# Fitting a helical minibinder to an archaeal HEAT repeat protein

How do you cover a surface where oily and charged side chains lie side by side? Burying the hydrophobic groups pays, but stripping water from a nearby charge is costly unless it finds a partner. That is the problem posed by this largely helical site on a PBS lyase HEAT domain protein repeat-containing protein from Euryarchaeota.

Here is the target: MTRRIDIDTMRRRRDIDGLVTALFEPEEIVRLTAVDALGSVGDERALEPLERLKFSDSDAGVRRAASFAHARVVGRLADRKSAEGRSRES

And here is our starting minibinder, 65 residues long: SLSPEAIELADRFMKQDKRAKETGDPKDKAEAERLFEALVRAAIAAMKAGRTDDVKYILSVLFNN

Predicted complex (target, then binder):
């Protein structure tokens, strides 16, 4: 039985691993939803999956969305690193 | 049937994306990206609401631009 994908719950619970798994779903709207969620709440675990989708997803819309979400995750990680120390150079 | 909001948003995006390509102006490109994100969020909202026609339409717009 195919597991039901509930990305809204995964986002609320910050289930990053579940959201990354949803990036492999066959339906493009599910992948788009997961991409958007990871842009909002993702961490370093999302970087490689989003980078791969950016170049390899069959749908141009998903590739474009993945590029944007990847940048959001990178920015969030950079901000967190600055808060942990004086890492403005990294 | 398609919601008027989905049609209007998609129309705004398509016009702005074309404008950005024609002008090359960074401000036009930024607005096209903003509308692209709004359209993605609209598709997600339509999916949650069970508005399958809106989902298909919005995805078709995103695939062609």
């Amino acid at each position: 039985m195919t597991r039901r994908i509930d990305i809204d719950t995964m986002r609320r619970r910050r289930d990053i691993d579940g959201l990354v798994t949803a990036l492999f779903e066959p339906e493009e709207i599910v992948r788009l939803t997961a991409v958007d969620a990871l842009g909002s709440v993702g961490d370093e675990r999302a970087l490689e999956p989003l980078e791969r989708l950016k170049f390899s997803d069959s749908d141009a819309g998903v590739r474009r969305a993945a590029s944007f979400a990847h940048a959001r995750v990178v920015g969030r990680l950079a901000d967190r690193k600055s808060a942990e120390g004086r890492s403005r150079e990294s | 049937s398609l919601s008027p909001e989905a049609i209007e948003l998609a129309d705004r995006f398509m016009k702005q994306d074309k404008r950005a390509k024609e002008t090359g102006d960074p401000k036009d490109k930024a607005e096209a990206e903003r509308l692209f994100e709004a359209l993605v969020r609209a598709a997600i909202a339509a999916m949650k609401a069970g508005r399958t026609d809106d989902v298909k339409y919005i995805l078709s717009v995103l695939f062609n631009n």

Every structure is computed, and every verdict on binding is predicted from a modelled interface, not measured. Each mutant is built on the best design so far and compared with it. Residues belong to the binder unless I assign them to the target.

## Glu37Asp

We begin in helix 2 with Glu37Asp, which is disfavored by the calculation. The mutation keeps the negative charge and shortens its reach by one carbon. Neither the start nor the mutant can be placed reliably on the target, so contacts offer no explanation.

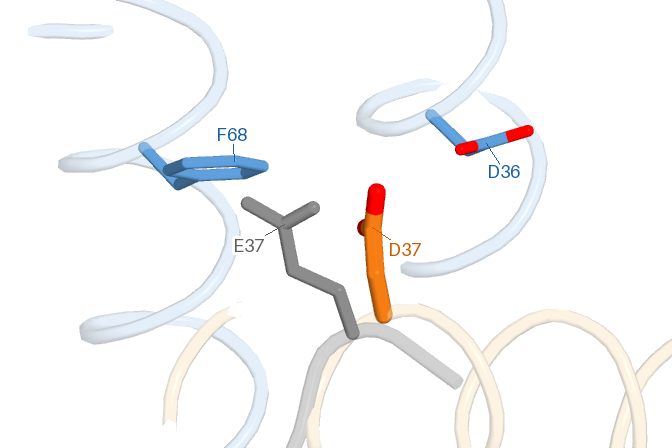
Glu37Asp, with the old side chain gray, the new one orange, and target Asp36 and Phe68 blue. Each close-up shows one of several predicted models, with close polar atoms joined by dashes; the text goes by what most predictions agree on, which may be fewer bonds.

## Asp17Asn/Ile44Ser

Asp17Asn/Ile44Ser is also disfavored. It removes a charge from helix 1 and trades a branched hydrocarbon in helix 2 for a small alcohol. With the docking still uncertain, we cannot say which matters.

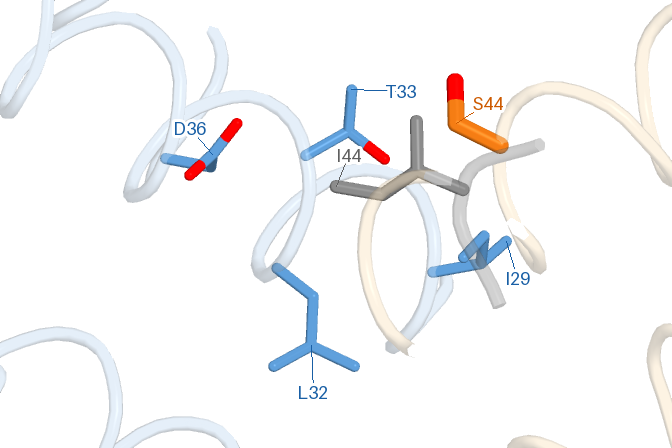
Ile44Ser, shown with target Ile29, Leu32, Thr33 and Asp36.

## Phe36Gln/Phe63His

Next comes Phe36Gln/Phe63His, and the calculation disfavors it. Phenyl rings in helices 2 and 3 give way to more polar groups. Lost hydrophobic surface may be the cost, but there is no trustworthy complex to check. We keep the starting design.

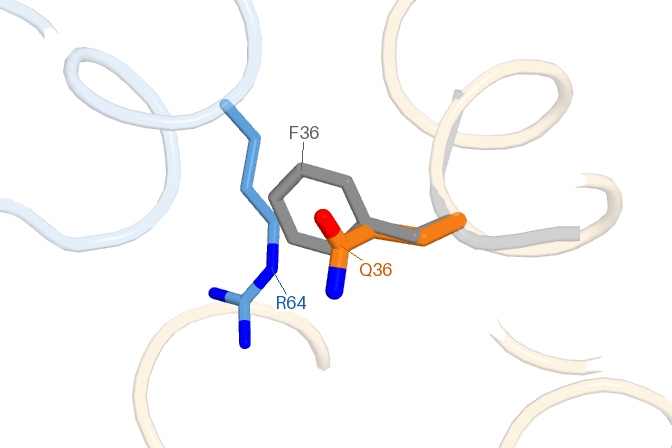
Phe36Gln and target Arg64, with the old binder laid onto the new pose.

## Glu33Gln/Leu62His

Glu33Gln/Leu62His is favored by the calculation, and we carry both mutations forward. Now the model settles into a definite arrangement. Gln33, in helix 2, rests against target Phe68. His62, in helix 3, lies over target Ala60 and Gly61 and hydrogen bonds to that glycine's backbone.

A neutral amide may sit beside an aromatic ring more easily than a carboxylate does, and histidine offers a hydrogen bond that leucine's side chain cannot. This comparison does not divide the credit.

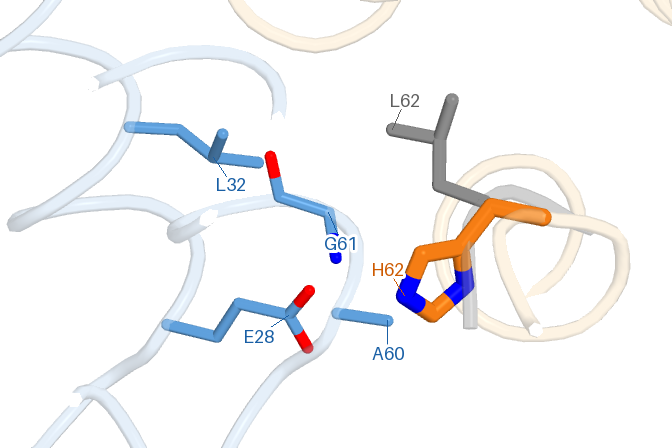
Leu62His, shown with target Glu28, Leu32, Ala60 and Gly61.

## Ile44Asn

Ile44Asn is strongly disfavored. The isoleucine in helix 2 fits against target Thr33 and Asp36, and with asparagine the binder loses its defined placement. Those target residues are polar, but they also present carbon atoms, which a hydrophobic side chain probably covers better.

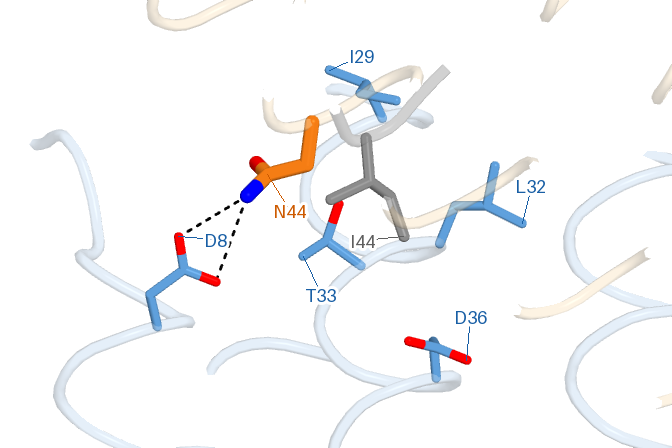
Ile44Asn, shown with target Asp8, Ile29, Leu32, Thr33 and Asp36.

## Leu59Val

For Leu59Val, the calculation is strongly unfavorable. Leu59 reaches from helix 3 to target Glu28, whereas the mutant has no dependable docking. Valine is still hydrophobic, so the likely trouble is its shorter reach or its poorer fit to a helix.

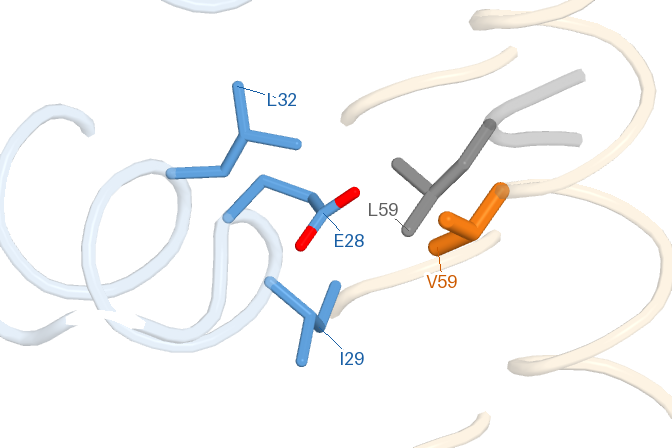
Leu59Val, shown with target Glu28, Ile29 and Leu32.

## Gln33Leu/Glu37Pro

Gln33Leu/Glu37Pro is heavily disfavored. Both original side chains meet target Phe68, and after the change the complex becomes uncertain. Proline lacks the backbone NH that a helix relies on, making it the natural suspect, although the leucine may contribute.

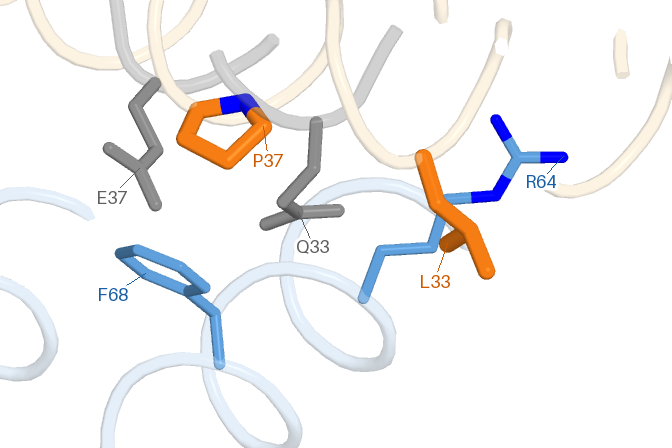
Gln33Leu/Glu37Pro, shown with target Arg64 and Phe68.

## Arg41Lys/Ile44Lys

Arg41Lys/Ile44Lys is disfavored by a wide margin. Arg41, in helix 2, forms a salt bridge with target Asp36, despite the like charge of target Arg72 nearby. The mutant keeps a positive charge at 41 and adds another where Ile44 covered target Thr33 and Asp36. No reliable arrangement results, suggesting that an acidic neighbor is not enough to make lysines welcome.

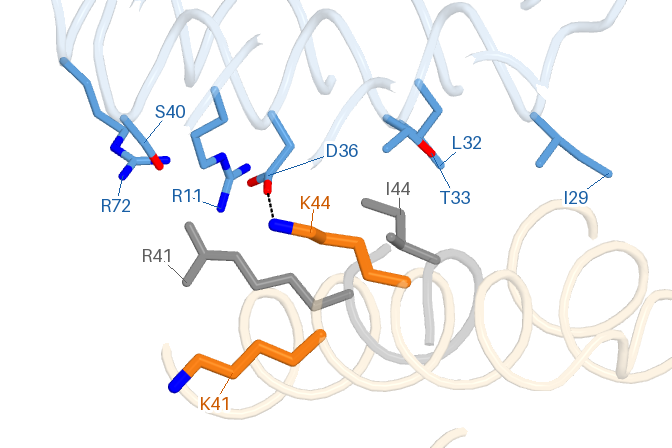
Arg41Lys/Ile44Lys, with target residues including Thr33, Asp36 and Arg72.

## Arg41Asn/Ile44Tyr

At the same positions, Arg41Asn/Ile44Tyr is disfavored, though less severely. Asparagine cannot reproduce the salt bridge to target Asp36, while tyrosine may retain some of isoleucine's hydrophobic character. That is conjecture, because this mutant's position on the target is also unresolved.

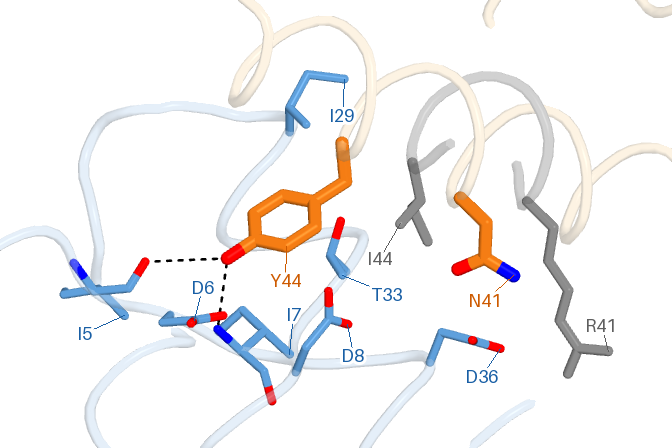
Arg41Asn/Ile44Tyr, with target residues including Asp8, Ile29, Thr33 and Asp36.

## Glu37Met

Glu37Met is favored and becomes the best design so far. Glutamate touched target Phe68; methionine keeps that contact and also reaches target Ala65. A flexible, uncharged side chain plausibly suits this nonpolar patch better than a carboxylate of either length. One turn away, Gln33 gains a hydrogen bond to target Arg64.

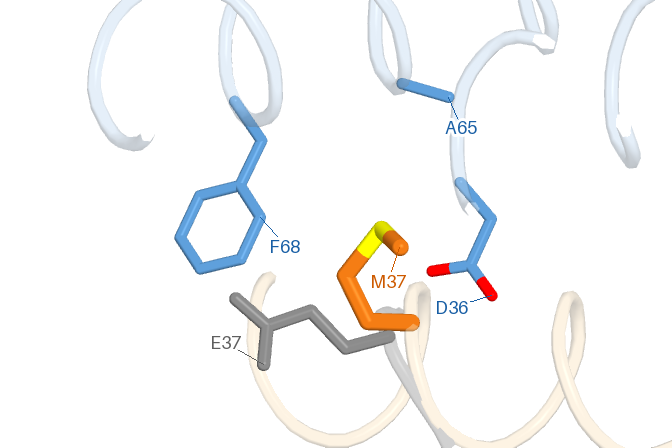
Glu37Met, shown with target Asp36, Ala65 and Phe68.

## Phe36Pro/Ala43Phe

Phe36Pro/Ala43Phe is strongly disfavored by the calculation. Phe36 lay across target Gly61, Arg64 and Ala65, while Ala43 only grazed target Ile29. The mutant has no clear docking. Losing the ring, disturbing helix 2 with proline and crowding position 43 could each be responsible.

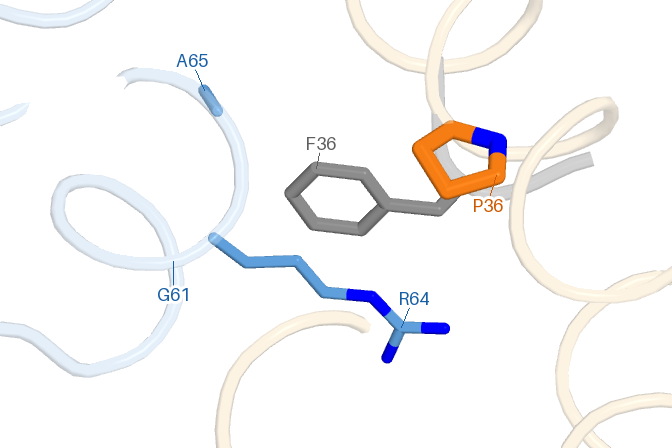
Phe36Pro with target Gly61, Arg64 and Ala65, the mutant laid onto the earlier design's pose.

## His62Leu

His62Leu, which restores the starting residue, is sharply disfavored. In the best design so far, His62 no longer holds a consistent target contact, and leucine merely brushes target Leu32 and Gly61. Meanwhile Leu59 gains contact with target Ile29 and Val55 loses it. Helix 3 may be shifting, but these small changes do not explain so large a penalty.

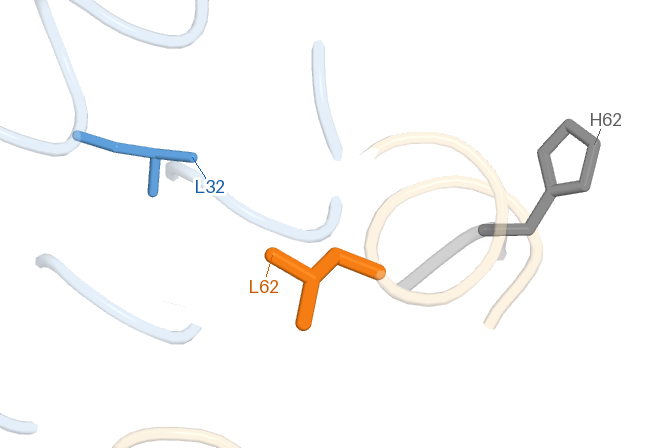
His62Leu, shown with target Leu32.

## Phe36His

Phe36His is heavily disfavored, and here position 36 changes alone. With histidine in place of the phenyl ring over target Gly61, Arg64 and Ala65, the model finds no convincing complex. Aromaticity alone seems insufficient: the small glycine and alanine probably leave room best filled by a large nonpolar ring.

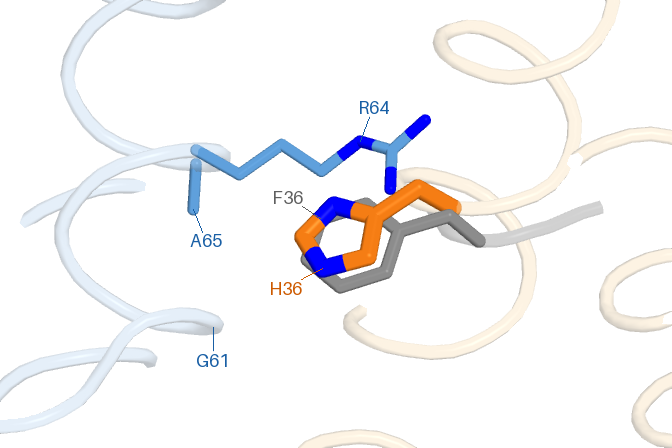
Phe36His, shown with target Gly61, Arg64 and Ala65.

## His62Leu/Phe63Arg

His62Leu/Phe63Arg is favored by the calculation, and both mutations are kept. Phe63 rested on target Gly61; arginine instead lies along target Glu28 and forms salt bridges with it and target Asp59. Leu62 makes only glancing contact with target Leu32, Ala60 and Gly61. Elsewhere, Leu59 picks up target Ile29, and the backbone of Asn65 hydrogen bonds to target Arg64.

Because His62Leu alone was sharply disfavored, we can credit Phe63Arg with the recovery, probably because it gives those acidic groups a polar partner.

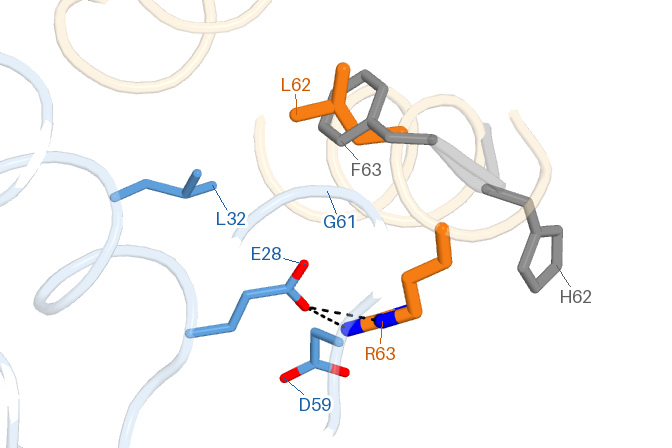
His62Leu/Phe63Arg, shown with target Glu28, Leu32, Asp59 and Gly61.

## Arg63Asn

Arg63Asn is favored, and we carry it forward. The salt bridges disappear, as does the bond from Asn65 to target Arg64. In exchange, Asn63 hydrogen bonds to target Glu28 and to the backbone of target Gly61. So a positive charge appears dispensable here. A compact amide may satisfy the site at a lower cost in desolvation and lost flexibility.

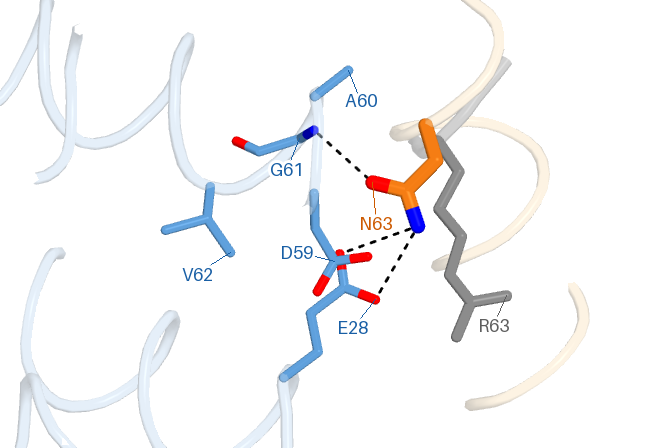
Arg63Asn, shown with target Glu28, Asp59, Ala60, Gly61 and Val62.

## Ala49Asp

Ala49Asp is neither clearly favored nor disfavored, so alanine stays. This helix 2 residue only skims target Arg4, and aspartate makes no lasting contact. The position seems too peripheral for the new charge to find a partner.

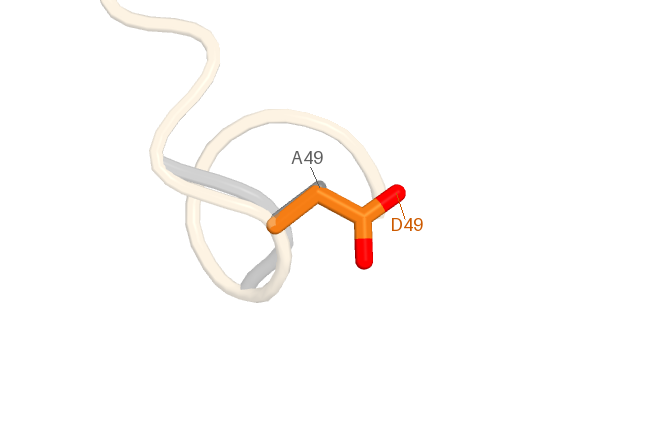
Ala49Asp, with no target residue close enough to be drawn.

## What this target asks of a binder

The best design overall is Glu33Gln/Glu37Met/Phe63Asn relative to the start, with position 62 back at leucine: SLSPEAIELADRFMKQDKRAKETGDPKDKAEAQRLFMALVRAAIAAMKAGRTDDVKYILSVLNNN

The calculation favors it strongly over the starting design and places it on the target with confidence.

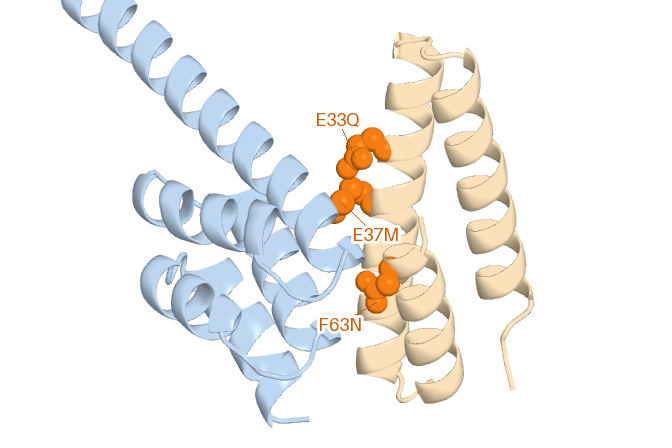
The whole complex, target pale blue and binder pale orange, with the Glu33Gln/Glu37Met/Phe63Asn side chains as orange spheres.

The predictions favor a hydrophobic middle built from helices 2 and 3. That means phenylalanine at 36 over target Gly61, Arg64 and Ala65, methionine at 37 against target Phe68, isoleucine at 44 against target Thr33 and Asp36, and leucine at 59 against target Glu28 and Ile29. Single mutations support each choice. Val40, Met47 and Val55 extend this surface over target Leu32 and Ile29, though they are untested.

Around that middle, the predictions favor well placed polar partners, most clearly asparagine at 63 for target Glu28 and the target Gly61 backbone. In the model, Asp17 and Gln33 bond to target Arg64 while Phe13 leans against it, Arg41 pairs with target Asp36, and Lys48 pairs with target Asp8. The backbones of Met47 and Lys48 engage target Arg4. The separate worth of these supporting contacts is unknown.

What the predictions discourage is polarity at 36 or 44, a shorter side chain at 59, an acid at 37 and, probably, proline within helix 2. They favor keeping the helices intact, filling the middle with nonpolar side chains of the proper shape, and offering the surrounding charges a hydrogen bond or a counter-charge within reach.